Q: What surface of this bacterial single-stranded DNA-binding protein does the nanobody cover?
Target: MNSVSLTGYLVANIESTEKGFVNFLLIAPRSASPGGTPRTDAIPCSCSGSEAAFAKAYLKKGSNIKVTGSIRVYGKEWCVNVNKISIGT
Starting nanobody: QVQLVESGGGLVQAGGSLRLSCAVSGRTSIFAATGWFRQAPGKEREFVATIIGLGGSTLYADSVKGRFTISRDTAKNMVFLQMNSLKIEDTALYYCAVLDYYFGYDNRDESNYDYWGQGTQVTVSS

Structure prediction before any mutation:
């Protein structure tokens, strides 16, 4: 099984490519340690087809979303290949 | 859209060094690969080196491995090719190119690259 589910927010607008992909960084909060500052992870995400069209239409800097997808790898590089985007709080 | 401007070419004696620069304008892509290709007179253009993704993973042609180093400055949107121990057979027109989405595409294959610079000449003399 190769499955990822993440909730987070965008701090920059999405990118579109000539090959029909839409890319973005999803800022996913981590649980804070007791007495510590909350930490975040910047998760590279990519989508195509209908999810790319959805992202272009609705996602912008500041959007809060849930993504589901799978990990895609190329050498030491990786991203979440997103197959579903849901808008949330 | 994306524009590429190479610089740093010139005439150099065998055994010498040059550093090529590629200024990339228009956008920064988190999944782009930036590569160097070269074309000697009468030959087909060939892959030299590429740097990819957020992690900056690199690949080199066997003929340049150990002598050339690709690097980048993501803040300035620039890619560099440090060429050491230059040989006469390194004489070529060197092109910078961008592949705007590298997943599923061989980044050594020039046909996958979306944007190209005009090239900078490197001439290695004996």
């Amino acid at each position: 099984m190769n499955s990822v589910s993440l909730t987070g927010y965008l701090v920059a607008n999405i990118e579109s490519t000539e090959k029909g992909f839409v890319n973005f960084l999803l800022i996913a909060p981590r649980s804070a340690s007791p007495g510590g500052t909350p930490r975040t992870d910047a998760i590279p995400c990519s989508c195509s087809g209908s999810e790319a069209a959805f992202a272009k239409a609705y996602l912008k800097k500041g959007s809060n979303i849930k993504v589901t997808g799978s990990i895609r790898v190329y050498g030491k590089e990786w991203c979440v290949n997103v197959n579903k985007i849901s808008i949330g709080t | 859209q994306v524009q590429l401007v190479e610089s740093g070419g010139g005439l150099v004696q065998a055994g010498g060094s040059l550093r090529l620069s590629c200024a990339v304008s228009g956008r920064t892509s988190i999944f782009a690969a930036t590569g160097w290709f070269r074309q000697a007179p009468g030959k087909e253009r060939e892959f030299v080196a590429t740097i990819i993704g957020l992690g900056g993973s690199t690949l080199y042609a066997d003929s340049v491995k150990g002598r050339f180093t690709i690097s980048r400055d993501t803040a300035k949107n620039m890619v560099f090719l440090q060429m050491n121990s230059l040989k006469i057979e390194d004489t070529a027109l060197y092109y910078c190119a961008v592949l705007d989405y590298y997943f599923g595409y061989d980044n050594r294959d020039e046909s996958n690259y979306d944007y190209w610079g005009q090239g900078t000449q490197v001439t290695v003399s004996s």

A: Mostly strands, including target F21, N23, L25 and R72 to Y74, plus the loop bearing E18 and K19. Numbering is sequential along each chain, not by an antibody scheme. All structures and outcomes here are computed, and none is confirmed by measurement.

Q: Is the variant with I to S at position 30 and N to L at 107 predicted to outperform the starting design?

A: No, it underperforms. In CDR1, I30 rests against target N23, F24 and L25; in CDR3, N107 hydrogen-bonds to target Y74. Serine offers less surface and leucine's side chain cannot hydrogen-bond, though no reliable pose emerges to check either explanation.

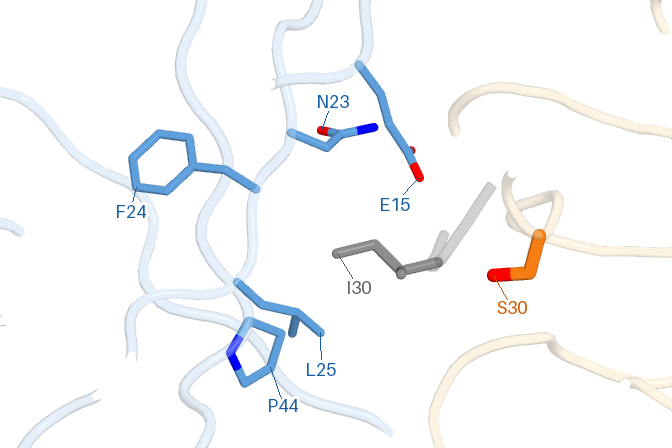
I to S at 30, overlaid on the earlier pose near target N23, F24 and L25, with the old side chain gray, the new orange and the target blue. Here and below, any dashes link polar atoms that lie close in one sampled model; the discussion ignores those that don't recur across predictions.

Q: Is predicted binding worse with I to N at 30, I to D at 52 and D to Q at 114?

A: Yes, worse, and the placement is uncertain. CDR2's I52 lies against target Y74 and E77, where aspartate might be repelled. Glutamine cannot keep the salt bridge from CDR3's D114 to target K19, and position 30 again turns polar.

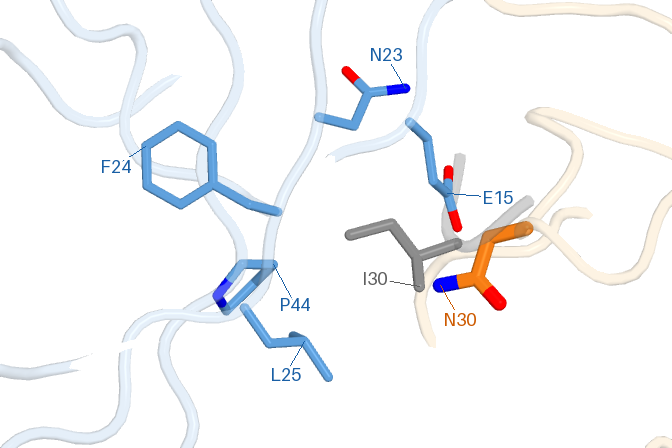
I to N at 30, overlaid on the earlier pose near target N23, F24 and L25.

Q: Is modelled binding lost with G to F at 56 and Y to L at 101?

A: Yes, it declines, with no dependable pose. CDR3's Y101 contacts target F21 and N23 and hydrogen-bonds to S46 and R72, bonds leucine cannot supply. CDR2's G56 only grazes target E77, and a ring may not fit there.

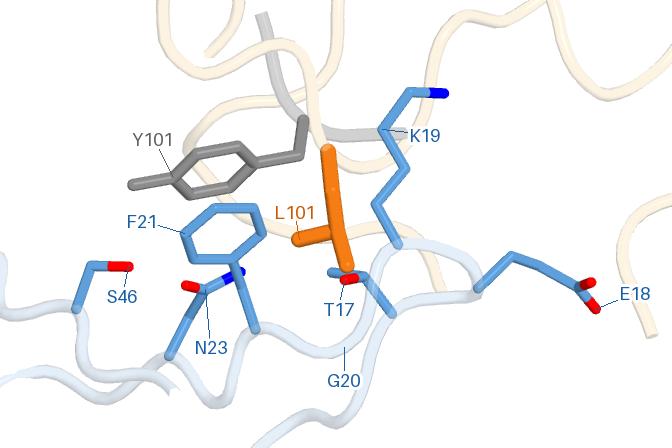
Y to L at 101, overlaid on the earlier pose near target F21, N23 and S46.

Q: Do Y to G at 102 and D to E at 114 sacrifice predicted strength?

A: Yes, they do, and the new contacts are unresolved. Glycine removes a CDR3 ring lying against target Y74 and E77. Glutamate keeps the charge that suits target K19, but its extra length could shift the salt bridge.

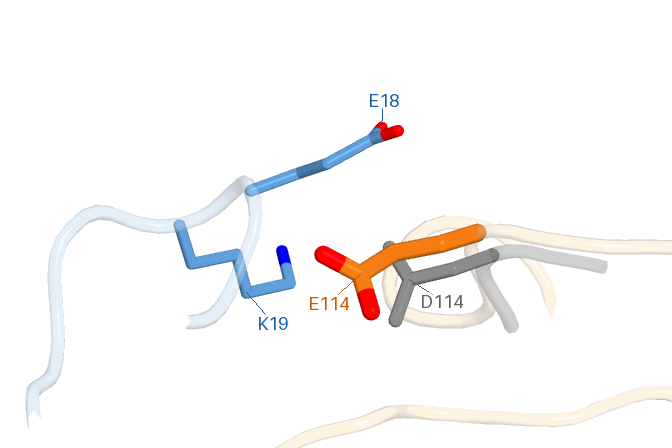
D to E at 114, with target E18 and K19.

Q: Should I to V at 30, F to E at 103 and Y to E at 105 outperform the running best?

A: No, the variant is predicted to underperform and lacks a trustworthy pose. CDR3's F103 nestles among target R72 to Y74 and E77 to C79, where burying a charge is probably costly. The variant also shortens I30 and removes Y105's ring from target K19.

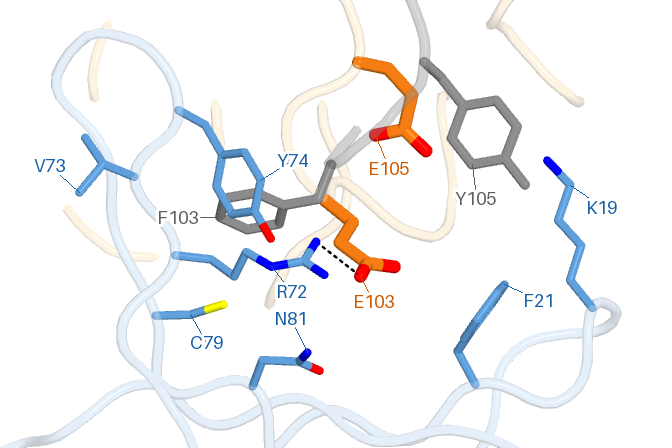
F to E at 103 and Y to E at 105, with target K19, R72 and Y74.

Q: Is binding expected to be worse with I to Y at 30 and F to Y at 103?

A: Yes, worse. Both replacements enlarge side chains already packed against the target's strands. Crowding is plausible, but the modelled arrangement is too uncertain to show it.

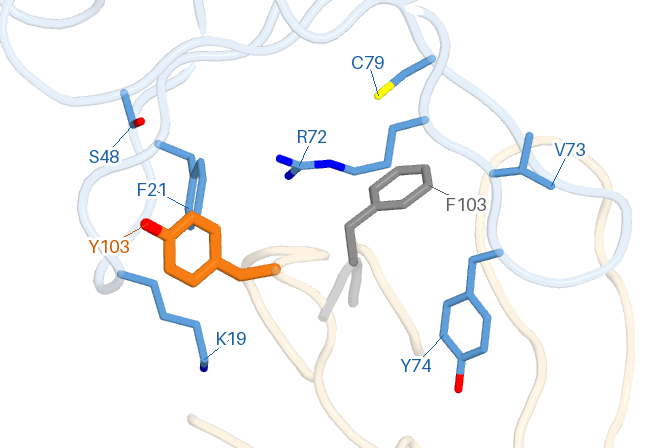
F to Y at 103, overlaid on the earlier pose near target R72, Y74 and C79.

Q: Is predicted binding lost with D to S at 100 and Y to L at 115?

A: Yes, it declines, without a settled pose. In CDR3, D100 touches target T17 and hydrogen-bonds to E18's backbone, while Y115 also hydrogen-bonds to E18. The replacements may loosen this hold on the target loop.

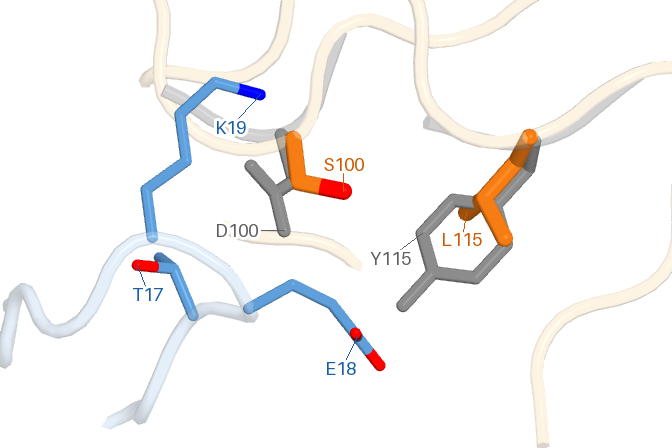
D to S at 100 and Y to L at 115, overlaid on the earlier pose near target T17 and E18.

Q: Do D to H at 100 and Y to W at 101 sacrifice computed strength?

A: Yes, strength drops. Two larger neighbors may disturb the hydrogen bonds to target E18, S46 and R72, although where they sit is unclear.

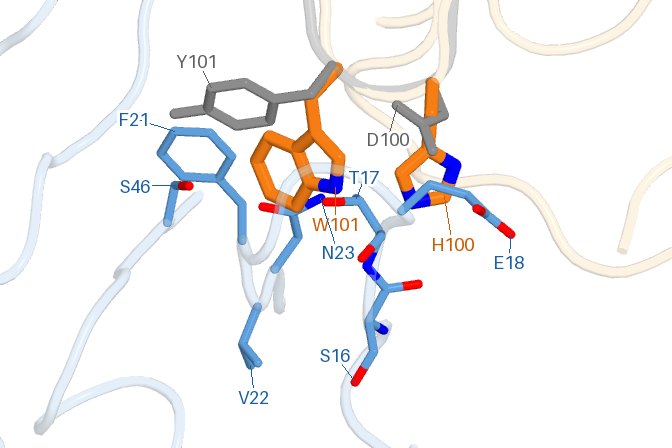
D to H at 100 and Y to W at 101, overlaid on the earlier pose near target E18, F21 and S46.

Q: Are Y to F at 102 and N to D at 107 predicted to outperform the running best?

A: Yes, and this variant becomes the running best. F102 keeps its contacts with target Y74 and E77, suggesting the hydroxyl is dispensable. D107 retains the hydrogen bond to Y74 and adds one involving the backbone. Some contacts elsewhere disappear, including binder L54's with target P44, and neither replacement can be credited alone.

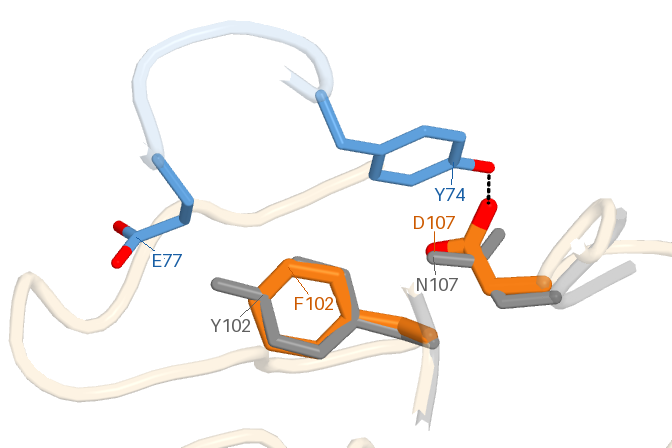
Y to F at 102 and N to D at 107, with target Y74 and E77.

Q: Is modelled binding worse with S to T at 57 and F to I at 103?

A: Yes, far worse, with no credible pose. Threonine keeps the hydroxyl that CDR2's S57 offers target E77 but adds bulk. Isoleucine probably cannot reproduce F103's broad, flat contact from target R72 across to C79.

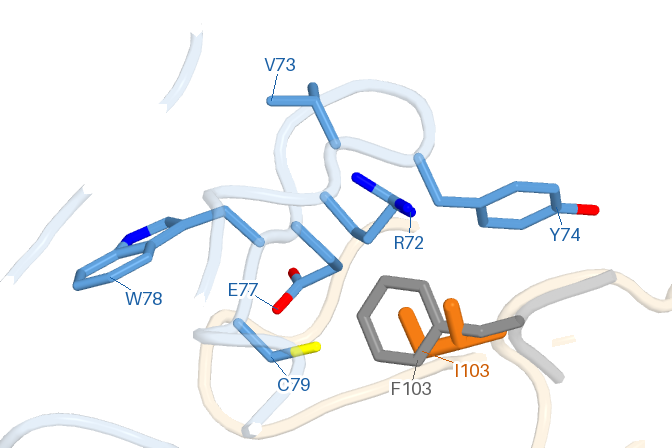
F to I at 103, with target R72, Y74 and C79.

Q: Is predicted binding lost with I to L at 52 and L to M at 99?

A: Yes, it declines. L52 still meets target Y74 and E77, and CDR3's position 99 still only brushes K19. Backbone bonds to E77 rearrange, binder D107 loses its backbone bond to Y74, and binder D100 approaches the like-charged target E18, which may explain the decline.

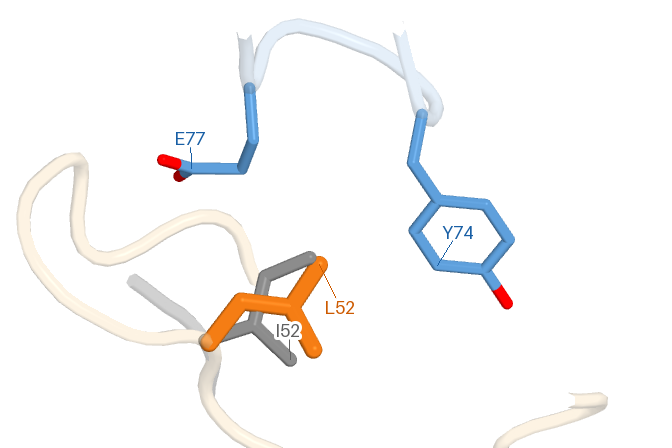
I to L at 52, with target Y74 and E77.

Q: Do F to L at 31 and G to L at 55 sacrifice expected strength?

A: No, predicted strength improves, and both carry forward. CDR1's L31 keeps target N23 and C79 but gives up P44 and C45, while binder I30 and L54 take up P44. CDR2's L55 keeps its backbone bond to target E77 and adds packing, and binder G56 gains a backbone bond there. A snugger fit around E77 may contribute.

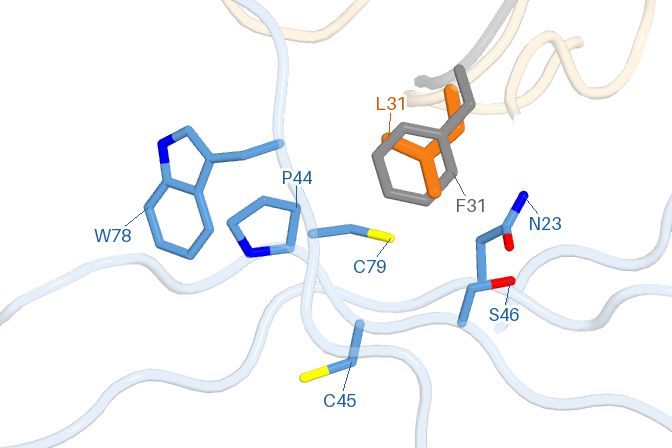
F to L at 31, with target N23, P44, C45 and C79.

Q: Should T to I at 28 and I to H at 52 outperform the running best?

A: No, the prediction is weaker. CDR1's position 28 hardly reaches target E15 either way, and H52 keeps Y74 and E77. Binder D100 gains a salt bridge to target K19, but L54 and D107 lose backbone bonds to the target and I30 leaves P44, perhaps outweighing it.

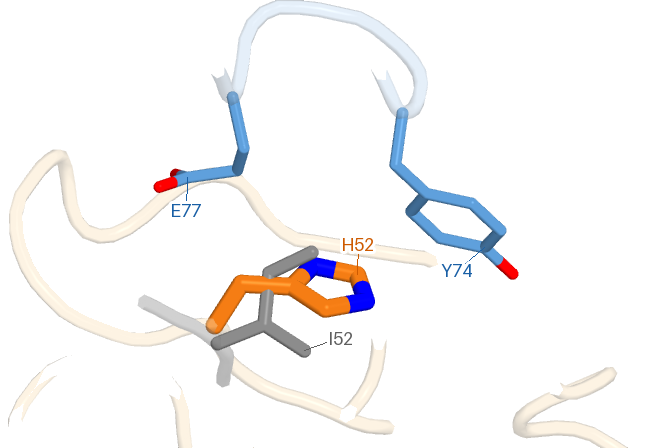
I to H at 52, with target Y74 and E77.

Q: Is computed binding worse with I to F at 30, Y to M at 101 and F to Y at 103?

A: Yes, worse. F30 adds contact with target N23, and Y103 adds hydrogen bonds to the backbone of target W78 and C79. M101 keeps only target F21, losing N23, S46 and R72. These contacts cannot single out the cause.

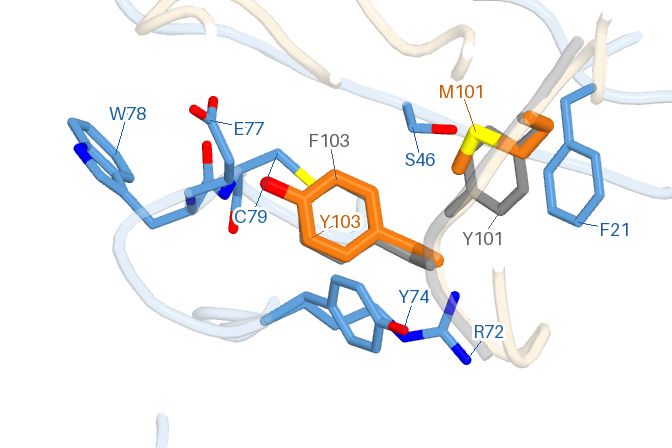
Y to M at 101 and F to Y at 103, with target F21, S46, W78 and C79.

Q: Is modelled binding lost with L to V at 31 and D to E at 106?

A: Yes, it falls steeply, and the pose becomes doubtful. Valine may be too short to reach target N23 and C79. CDR3's D106 scarcely meets target Y74, so any effect there could be indirect.

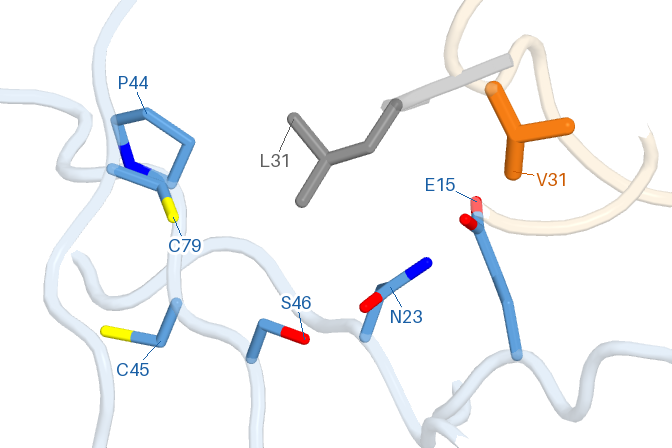
L to V at 31, overlaid on the earlier pose near target N23 and C79.

Q: Do L to F at 54 and G to R at 104 sacrifice predicted strength?

A: Yes, heavily. CDR2's F54 trades target P44 for L25. In CDR3, R104 puts a positive charge near target R72, where glycine made no lasting contact, so repulsion is plausible. Binder Y101's bond to target S46 and D107's backbone bond to Y74 also vanish.

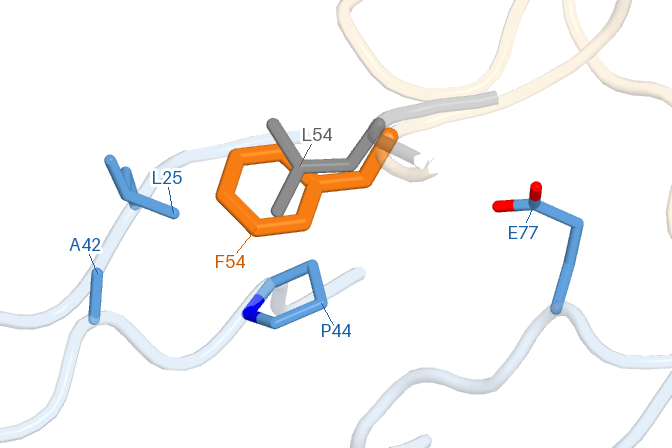
L to F at 54, with target L25, P44 and E77.

Q: Are G to A at 53 and Y to W at 101 expected to outperform the running best?

A: No, they fall far short, with no convincing placement. CDR2's G53 merely skims target E77, though glycine may help shape the loop. Tryptophan may again be too bulky beside target F21 and N23.

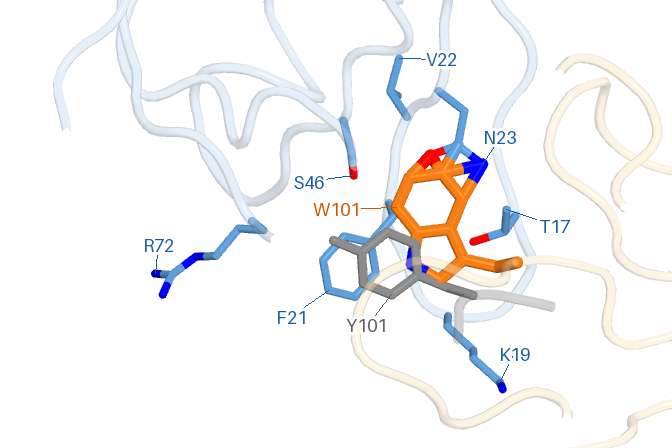
Y to W at 101, with target F21, N23 and S46.

Q: Is predicted binding worse with S to A at 57 and Y to I at 101?

A: Yes, much worse, and the geometry is unresolved. Alanine removes a hydroxyl that bonds to target E77, and branched isoleucine may fit poorly against target F21.

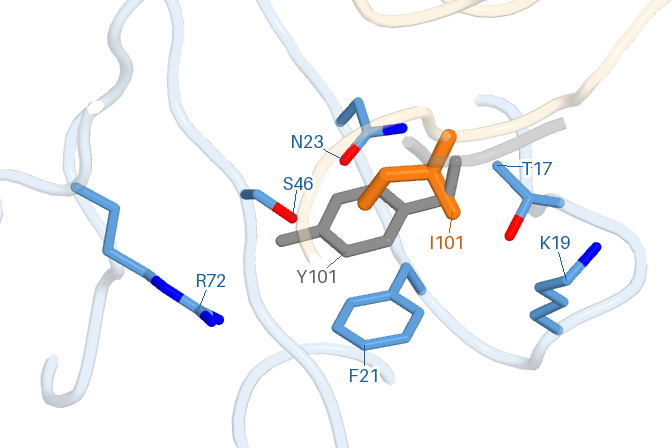
Y to I at 101, with target F21, N23 and S46.

Q: Is modelled binding lost with T to I at 28, S to K at 29 and Y to M at 101?

A: No, it rises greatly, making this the running best. I28 has no persistent target contact. CDR1's K29 exchanges hydrogen bonds to target E15 and N23 for packing on E15 and a bond to S16's backbone. M101 lies against target T17 and F21, so tyrosine's bonds to S46 and R72 appear dispensable here. I28 and M101 each appeared in weaker variants, which points toward K29 or the combination without isolating either.

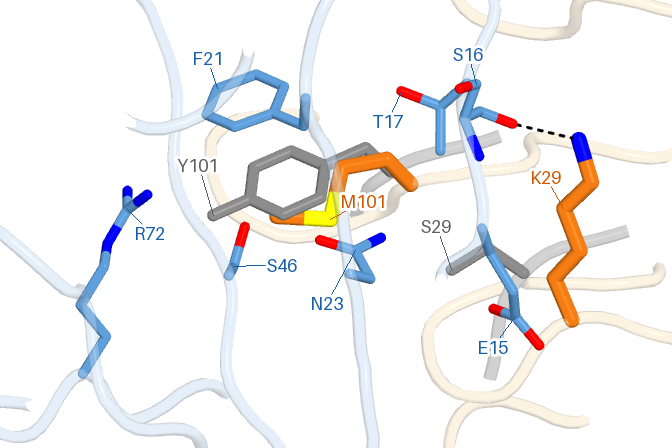
S to K at 29 and Y to M at 101, with target E15, S16, T17 and F21.

Q: Which design is best overall?

A: That last variant, predicted to bind far better than the start, with a confidently modelled interface. It carries binder I28, K29, L31, L55, M101, F102 and D107.
Final nanobody: QVQLVESGGGLVQAGGSLRLSCAVSGRIKILAATGWFRQAPGKEREFVATIIGLLGSTLYADSVKGRFTISRDTAKNMVFLQMNSLKIEDTALYYCAVLDMFFGYDDRDESNYDYWGQGTQVTVSS

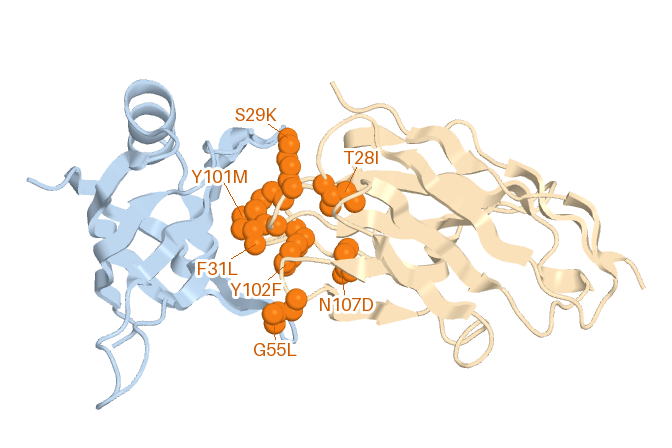
The final complex, with the target pale blue, the binder pale orange and the changed side chains as orange spheres.

Q: What does this target want from a binder?

A: The predictions favor hydrophobic side chains against its strands: binder I30 at target F24 and L25, L31 at N23 and C79, L54 at P44, flexible M101 at F21, I52 and F102 at Y74, and the flat ring of F103 between R72 and C79. Polar contacts surround these: K29 reaches target S16, the backbone from 54 to 57 and S57's hydroxyl hold E77, D107 bonds to Y74, Y115 to E18, and D114 pairs with K19.

Since replacements always come in groups, the cautions are inferences. The predictions disfavor small polar residues at 30, replacing F103 or S57, tryptophan, leucine or isoleucine at 101, and like charges facing target E77 or R72.